Engineer: The target is a septum formation family protein from Silanimonas sp.: MSVRLLAPFAIALSLAACGAPNADGTEDVGVFDLAVGDCLIDDTSGEVSETVKIACDKPHLSEVYHLFDLPGGAFPESGVMDKAVEGGCLAAFESYVGLDYDSSEYVFTTLEPTPESWANGDQEVVCMLATQDGSKVTGSLRNAKR

The starting design is a 79-residue minibinder: GLKELKKELKEYKDIVQKGRFKAASKLFVEKFVRIQVEEIDDVIENVEDEEIIKEKLEQYENALEYVKRKFADELAKNQ

This is the structural model for those sequences.
């Protein structure tokens, strides 16, 4: 007559992915928690809901330089979205980098609202500095004048 | 514990709110092309070290593949 031991199902929650620093000095962060000056080491392509922060004096792929809201109302059509996003990120570029976009060696990429996040009140665009060839940068690009 | 459960709920909230995309900009691609052409022209004219040229060729090929992968949908629309 064997008695089965009921093994408790321990729910082990990992703390490494939810706002705690990782062992390698990176920090997982939601894309709604980004701030100007954040440096990111994000090699994930496509759609993202979170990314990875790192200290700016470490090699990184991008740097947040501007946050702004699109006009309220209906979710913009694709061409309207693209123009507003590019215009807003371009307008802030020179004041952060210290050199106008056309003269700078750097480019920008963006995070933008979707129809789903828009319906939940998200109108925010995140503008991020990057290199045109995907190479890493060390140090902040604030006032880099390159 | 409670702290761990709250972090798990925040993680699920972020997944449900999924709605941010990386977006390519036309300005990115235009600058990529301009910088690549300028650098290639400079290397052709001013660099004679074969190992430096080989290294530059590899860098340019990797950069082109990066941009192709990053902007595949945008490049296709522009054709």
């Amino acid at each position: 007559m064997s008695v089965r031991l009921l093994a408790p199902f321990a729910i082990a929650l990992s703390l490494a992915a939810c706002g705690a620093p990782n062992a390698d000095g990176t920090e997982d962060v939601g894309v709604f928690d980004l701030a100007v000056g954040d440096c990111l080491i994000d090699d994930t392509s496509g759609e993202v809901s979170e990314t990875v922060k790192i200290a700016c004096d470490k090699p990184h792929l991008s740097e947040v330089y501007h946050l702004f809201d699109l006009p309220g109302g209906a979710f913009p059509e694709s061409g309207v979205m693209d123009k507003a996003v590019e215009g807003g990120c371009l307008a802030a570029f020179e004041s952060y980098v210290g050199l106008d976009y056309d003269s700078s060696e750097y480019v920008f990429t963006t995070l933008e609202p979707t129809p789903e996040s828009w319906a939940n009140g998200d109108q925010e665009v995140v503008c991020m500095l990057a290199t045109q060839d995907g190479s890493k940068v060390t140090g902040s690009l604030r006032n880099a004048k390159r | 514990g409670l702290k761990e459960l709250k972090k798990e709920l925040k993680e699920y909230k972020d997944i449900v709110q999924k709605g941010r995309f990386k977006a390519a900009s036309k300005l990115f691609v235009e600058k990529f092309v301009r910088i690549q052409v300028e650098e290639i022209d400079d290397v052709i004219e001013n660099v004679e070290d074969e190992e430096i040229i080989k290294e530059k060729l590899e860098q340019y090929e990797n950069a082109l593949e990066y941009v192709k992968r990053k902007f595949a949908d945008e490049l296709a629309k522009n054709q």

How does it sit?

Analyst: It has no reliable predicted placement on the target. All the structures and effects we discuss come from models, without experimental testing. Mutations are always in the binder, and their contact partners belong to the target.

Engineer: Then Arg20, in a loop, and Arg34, in helix 2, have no defined partners. How do you rate R20I+R34K?

Analyst: Harmful, most likely. The binder remains unplaced, so contacts cannot say why. The start stays the running best.

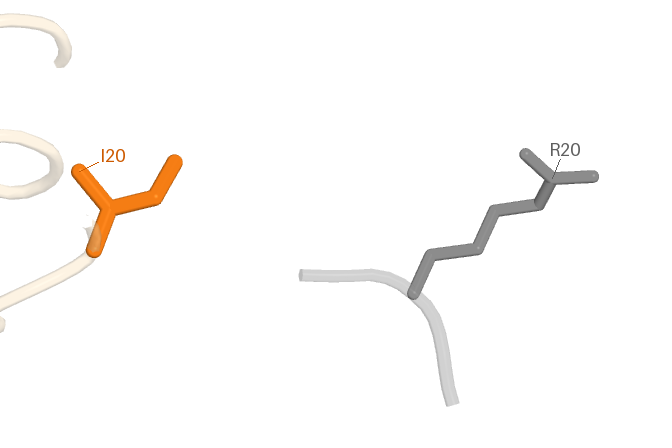
R20I, with no target residue near enough to draw; close-ups show old side chains gray, new ones orange and target residues blue. Throughout, dashed lines are the polar contacts of just the one model drawn; only those that persist from model to model count as bonds in the text.

Engineer: Loop residue Lys22 and helix 2's Ser25 also lack defined partners. Does K22H+S25L improve recognition?

Analyst: Yes, predicted recognition improves, making this the running best. The binder now settles with helix 2 against the target's strand from Val107 to Thr110. His22 hydrogen-bonds to Glu112, while Leu25 has no steady partner. Neither mutation can take sole credit.

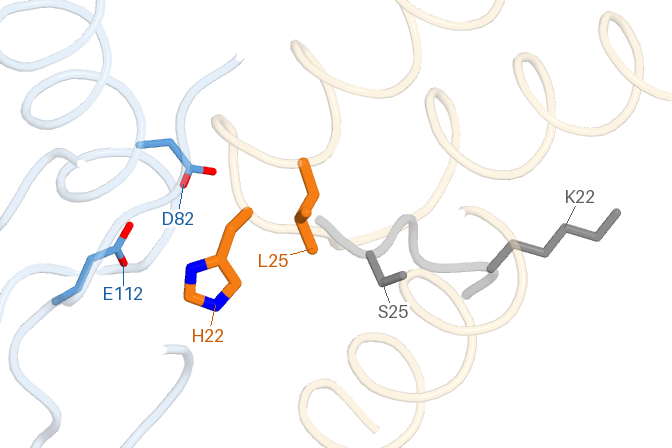
K22H+S25L, with target Asp82 and Glu112.

Engineer: In helix 2, Ala24 grazes Phe108 and Thr110, and Phe28 rests against Val107 and Gln132. Would you expect A24Y+F28V to destabilise the complex?

Analyst: Yes, it is likely destabilised. Tyr24 lies against Phe108 and Thr109, and binder Leu27 reaches Glu86, but Val28 keeps only Val107, and binder Tyr66 also loses Gln132. The added packing may not repay what is lost around that glutamine.

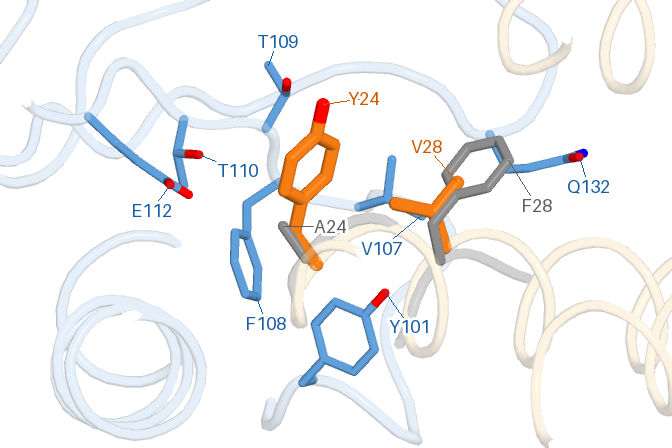
A24Y+F28V, with target Val107, Phe108, Thr109, Thr110 and Gln132.

Engineer: Suppose F28Y+Q36N were present, changing that same phenylalanine and Gln36, which has no steady partner in helix 2. Would the binder be poorer?

Analyst: Yes, it is predicted to be poorer. Tyr28 keeps the packing and adds backbone-mediated hydrogen bonds with Tyr101 and Gln132, but binder Tyr66 again loses Gln132. Perhaps accommodating the hydroxyl costs more than it returns, though Asn36 could also be responsible.

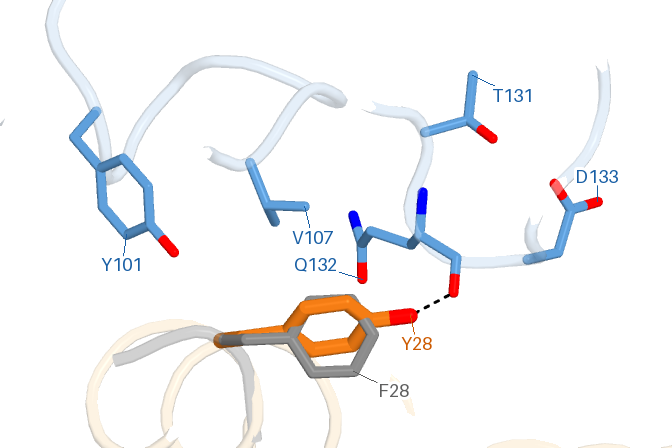
F28Y, with target Tyr101, Val107 and Gln132.

Engineer: Gln17 in helix 1 makes no lasting contact. Ala23 in helix 2 nestles against Asp82 and Glu86, with a backbone hydrogen bond to Asp82. Does Q17N+A23E leave binding unchanged?

Analyst: No, predicted binding falls sharply, and the placement becomes uncertain. A glutamate beside these target carboxylates would plausibly be repelled, although its effect is not isolated.

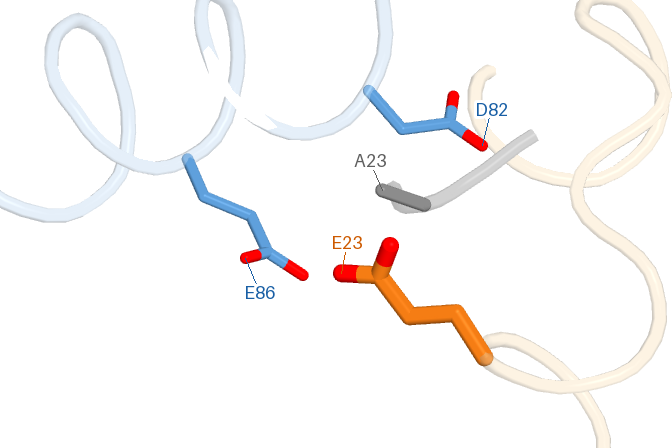
A23E, with target Asp82 and Glu86.

Engineer: Lys31 in helix 2 hydrogen-bonds to the backbone of Tyr101, Ser104 and Tyr106, and lies against Tyr101 and Val107. Ala63 in helix 3 brushes Asp133. Rate K31T+A63N.

Analyst: Most likely harmful, with no dependable pose. Threonine is probably too short to replace an ammonium group reaching into backbone carbonyls, though Asn63 may contribute.

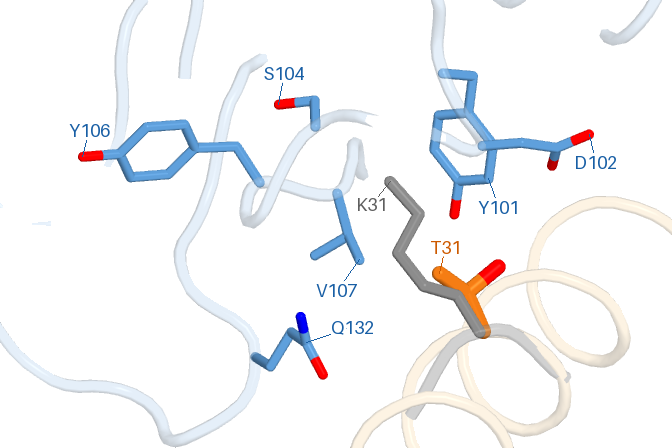
K31T, with target Tyr101, Ser104, Tyr106 and Val107.

Engineer: K31R+Y66I keeps the charge at that backbone site and changes helix 3's Tyr66, which leans on Gln132, Asp133 and Gly134. Does recognition improve?

Analyst: No, modelled recognition worsens greatly, and no clear pose survives. Arginine's broad, flat tip may not fit where lysine's does, or the tyrosine's packing may be missed.

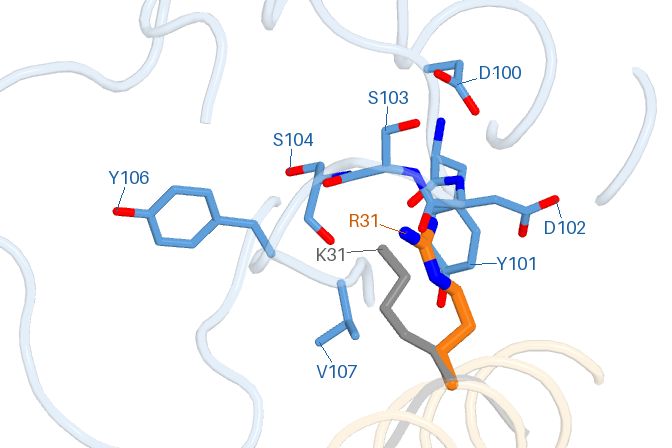
K31R, with target Tyr101, Asp102, Ser104 and Tyr106.

Engineer: Leu27 in helix 2 touches Tyr101 and Phe108, with a backbone hydrogen bond to Tyr101. Would L27H+K31E, which also replaces that backbone-bonded lysine, destabilise the complex?

Analyst: Yes, likely severely. The binder has no trustworthy placement. Glutamate cannot donate lysine's hydrogen bonds, and polar histidine may suit the aromatic patch less well than leucine.

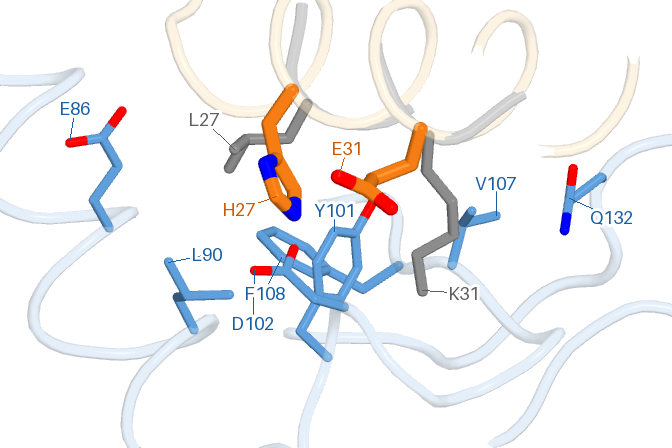
L27H+K31E, with target Leu90, Tyr101, Val107 and Phe108.

Engineer: Neither Asn46 in helix 2 nor Lys68 in helix 3 steadily touches the target. With N46D+K68N, would the binder be poorer?

Analyst: Yes, far poorer in the prediction, with its pose unresolved. Direct contacts do not explain this.

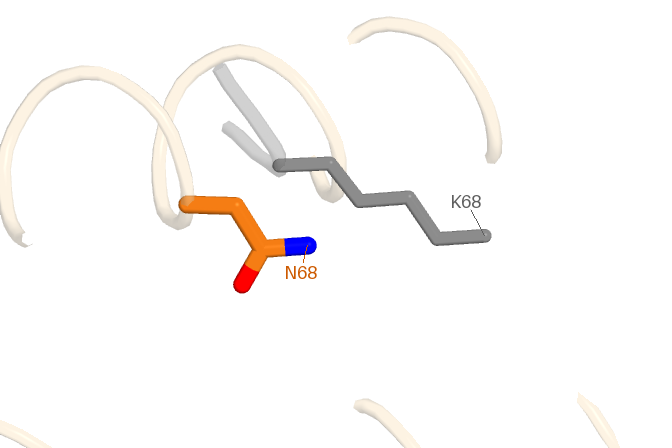
K68N, with no target residue close enough to show.

Engineer: His22 hydrogen-bonds to Glu112, and Gln36 still lacks a partner. Does H22K+Q36R leave binding unchanged?

Analyst: No, predicted binding goes up, and this becomes the running best. The restored Lys22 rests against Glu112 and Arg36 hydrogen-bonds to Gln132, while binder Ala23 loses Glu86. Arginine's reach and extra positive charge near an acidic surface may both help.

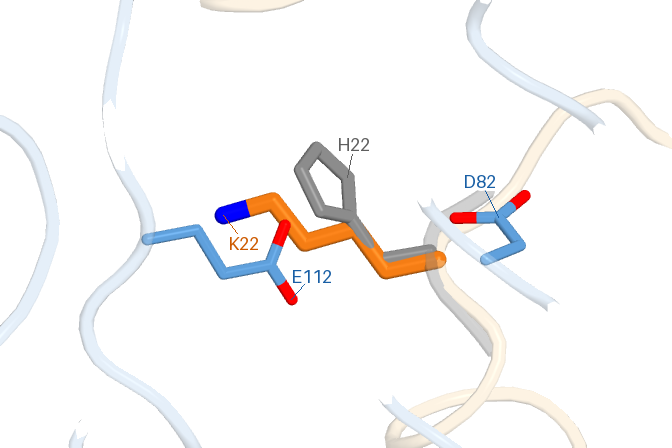
H22K, with target Asp82 and Glu112.

Engineer: Lys70 in helix 3 forms a salt bridge with Asp43. How does K70L rate?

Analyst: Very harmful, most likely, leaving no settled pose. Leucine cannot form the salt bridge, which may matter in this particular sequence.

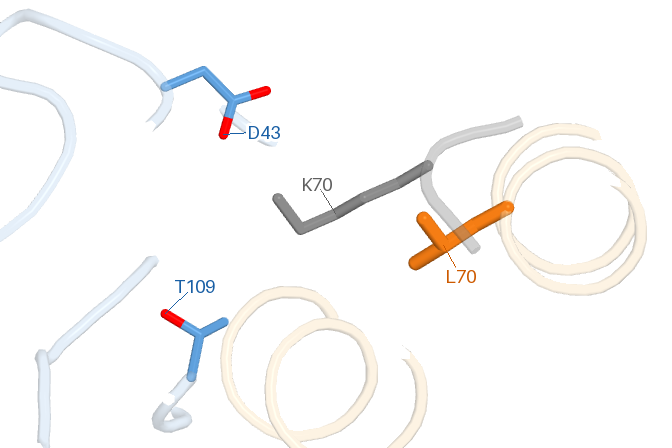
K70L, with target Asp43 and Thr109.

Engineer: Lys31 still bonds to the target's backbone, and Ile35, a turn along, skims Ser104 and Gln132. Does K31M+I35T improve recognition?

Analyst: No, predicted recognition is much worse, and the placement is unreliable. Methionine offers similar length without a donor group, suggesting that packing alone is insufficient, though Thr35 confounds the comparison.

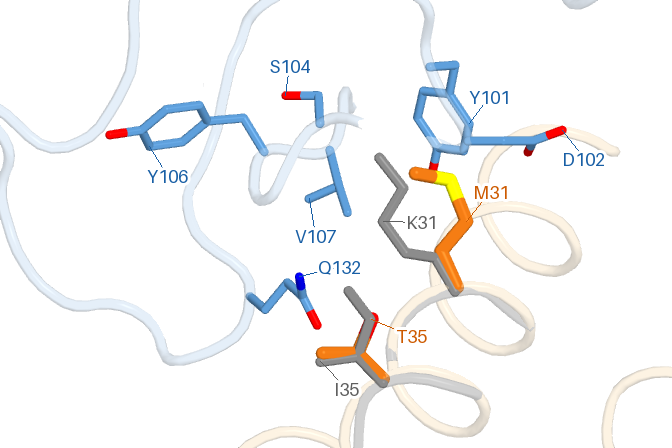
K31M+I35T, with target Tyr101, Ser104, Tyr106 and Gln132.

Engineer: Leu25 has no steady partner. Would reverting it with L25S destabilise the complex?

Analyst: Yes, a large destabilisation is expected, and the pose becomes doubtful. No direct contact accounts for it; any support from leucine here is presumably indirect.

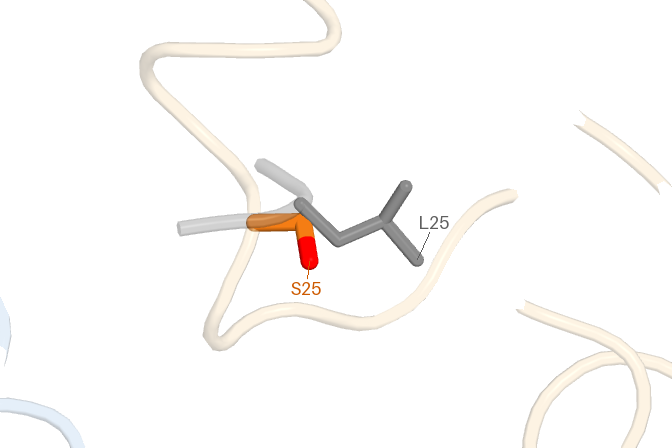
L25S, with no target residue within drawing range.

Engineer: Ala23 now rests only against Asp82. Suppose A23L were present: a poorer binder?

Analyst: Yes, a much poorer one is predicted, with no convincing pose. Together with the glutamate trial, this suggests there is little room against the target's helix.

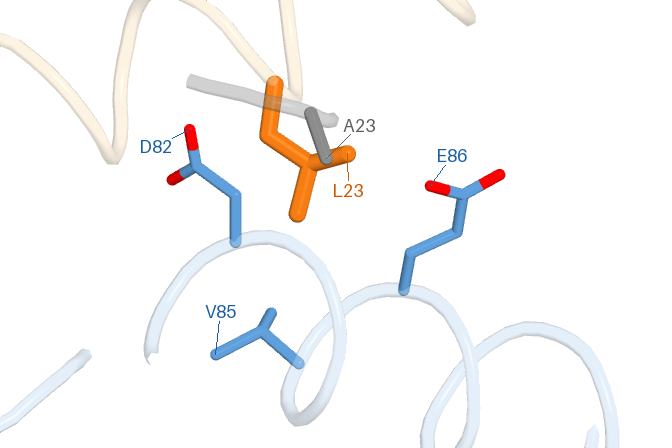
A23L, with target Asp82, Val85 and Glu86.

Engineer: Lys10 in helix 1 makes no lasting target contact. Does K10E leave binding unchanged?

Analyst: No, computed binding rises, so Glu10 joins the running best. It has no steady partner either, although binder Ala23 regains Glu86. The benefit seems indirect, and its cause is unclear.

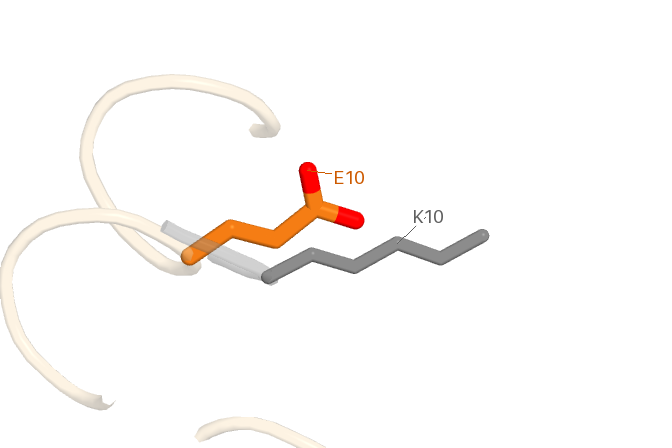
K10E, with no target residue near enough to appear.

Engineer: Leu25 remains without a partner, and Lys70 still pairs with Asp43. Rate L25S+K70L.

Analyst: Beneficial, most likely, and it becomes the running best. Neither new residue steadily touches the target, but binder Lys22 gains hydrogen bonds to Thr110's backbone and side chain, and binder Ala24 settles against Thr110. Each mutation alone was predicted to be very harmful, before Glu10 was present. The pairing or that new background may let the binder seat differently.

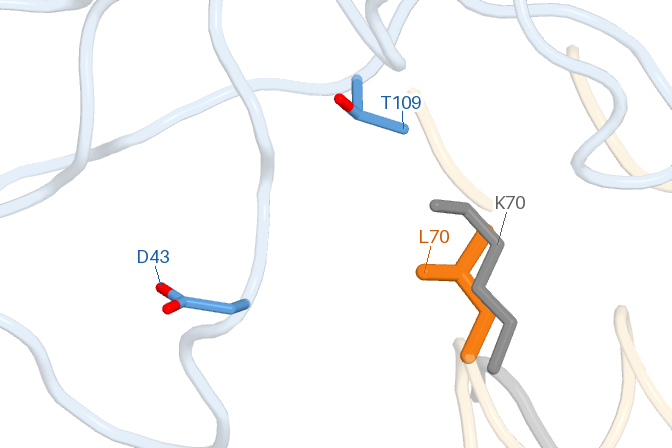
K70L, with target Asp43 and Thr109.

Engineer: In helix 2, Phe32 presses against Gln132 and Arg36 hydrogen-bonds to it. Does F32N+R36T improve recognition?

Analyst: No, expected recognition worsens greatly, with no secure placement. Both replacements are smaller and probably give up the hold on Gln132, though their effects cannot be separated.

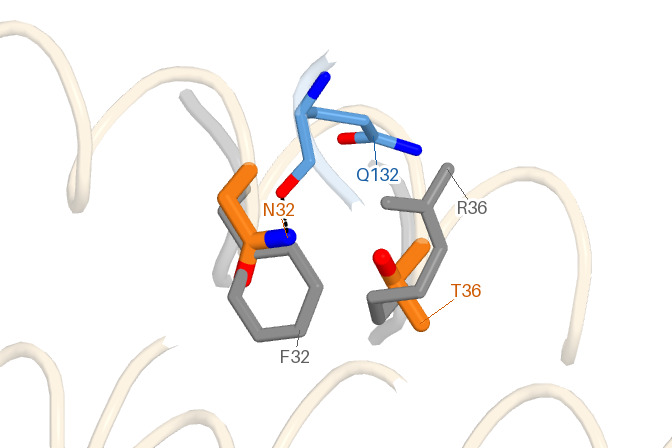
F32N+R36T, with target Gln132.

Engineer: Which design is best overall?

Analyst: The one from the L25S+K70L trial: GLKELKKELEEYKDIVQKGRFKAASKLFVEKFVRIRVEEIDDVIENVEDEEIIKEKLEQYENALEYVKRLFADELAKNQ

Binder positions 22 and 25 have reverted, so it differs from the start by K10E+Q36R+K70L. It is predicted to bind far better, with a confidently modelled interface.

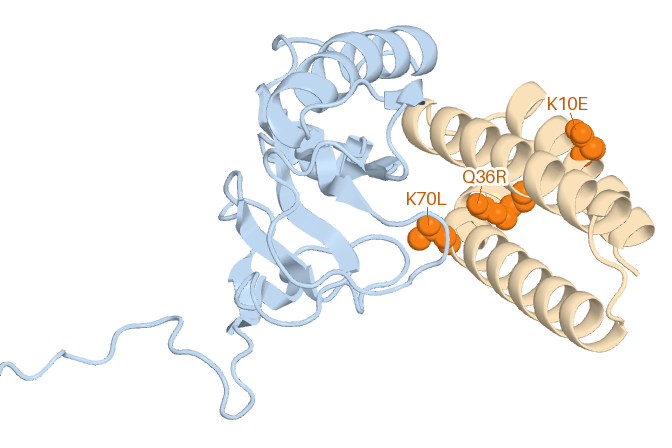
The final complex, with the target pale blue, the binder pale orange and side chains that differ from the start as orange spheres.

Engineer: What does this target want from a binder?

Analyst: The predictions favor a helix laid along the target's Val107 to Thr110 strand. At its beginning, small Ala23 fits against target Asp82 and Glu86, Ala24 fits against the strand, and the adjoining Lys22 reaches target Thr110 and Glu112. In the middle, hydrophobic Leu27 covers target Leu90, Tyr101 and Phe108, and Phe28 covers target Val107, Thr109 and Gln132. Binder Lys31 donates hydrogen bonds to the backbone of target Tyr101, Ser104 and Tyr106. Further along, aromatic Phe32 and the long donor Arg36 hold target Gln132, while binder Tyr66 lies over target Asp133 and Gly134.

They disfavor bulk or negative charge at binder position 23. They also disfavor replacing Lys31, Phe28 or the Phe32 and Arg36 pair, though that evidence comes from paired mutations. Positions without steady contacts matter too, and changes at binder positions 25 and 70 need judging in the sequence that will carry them.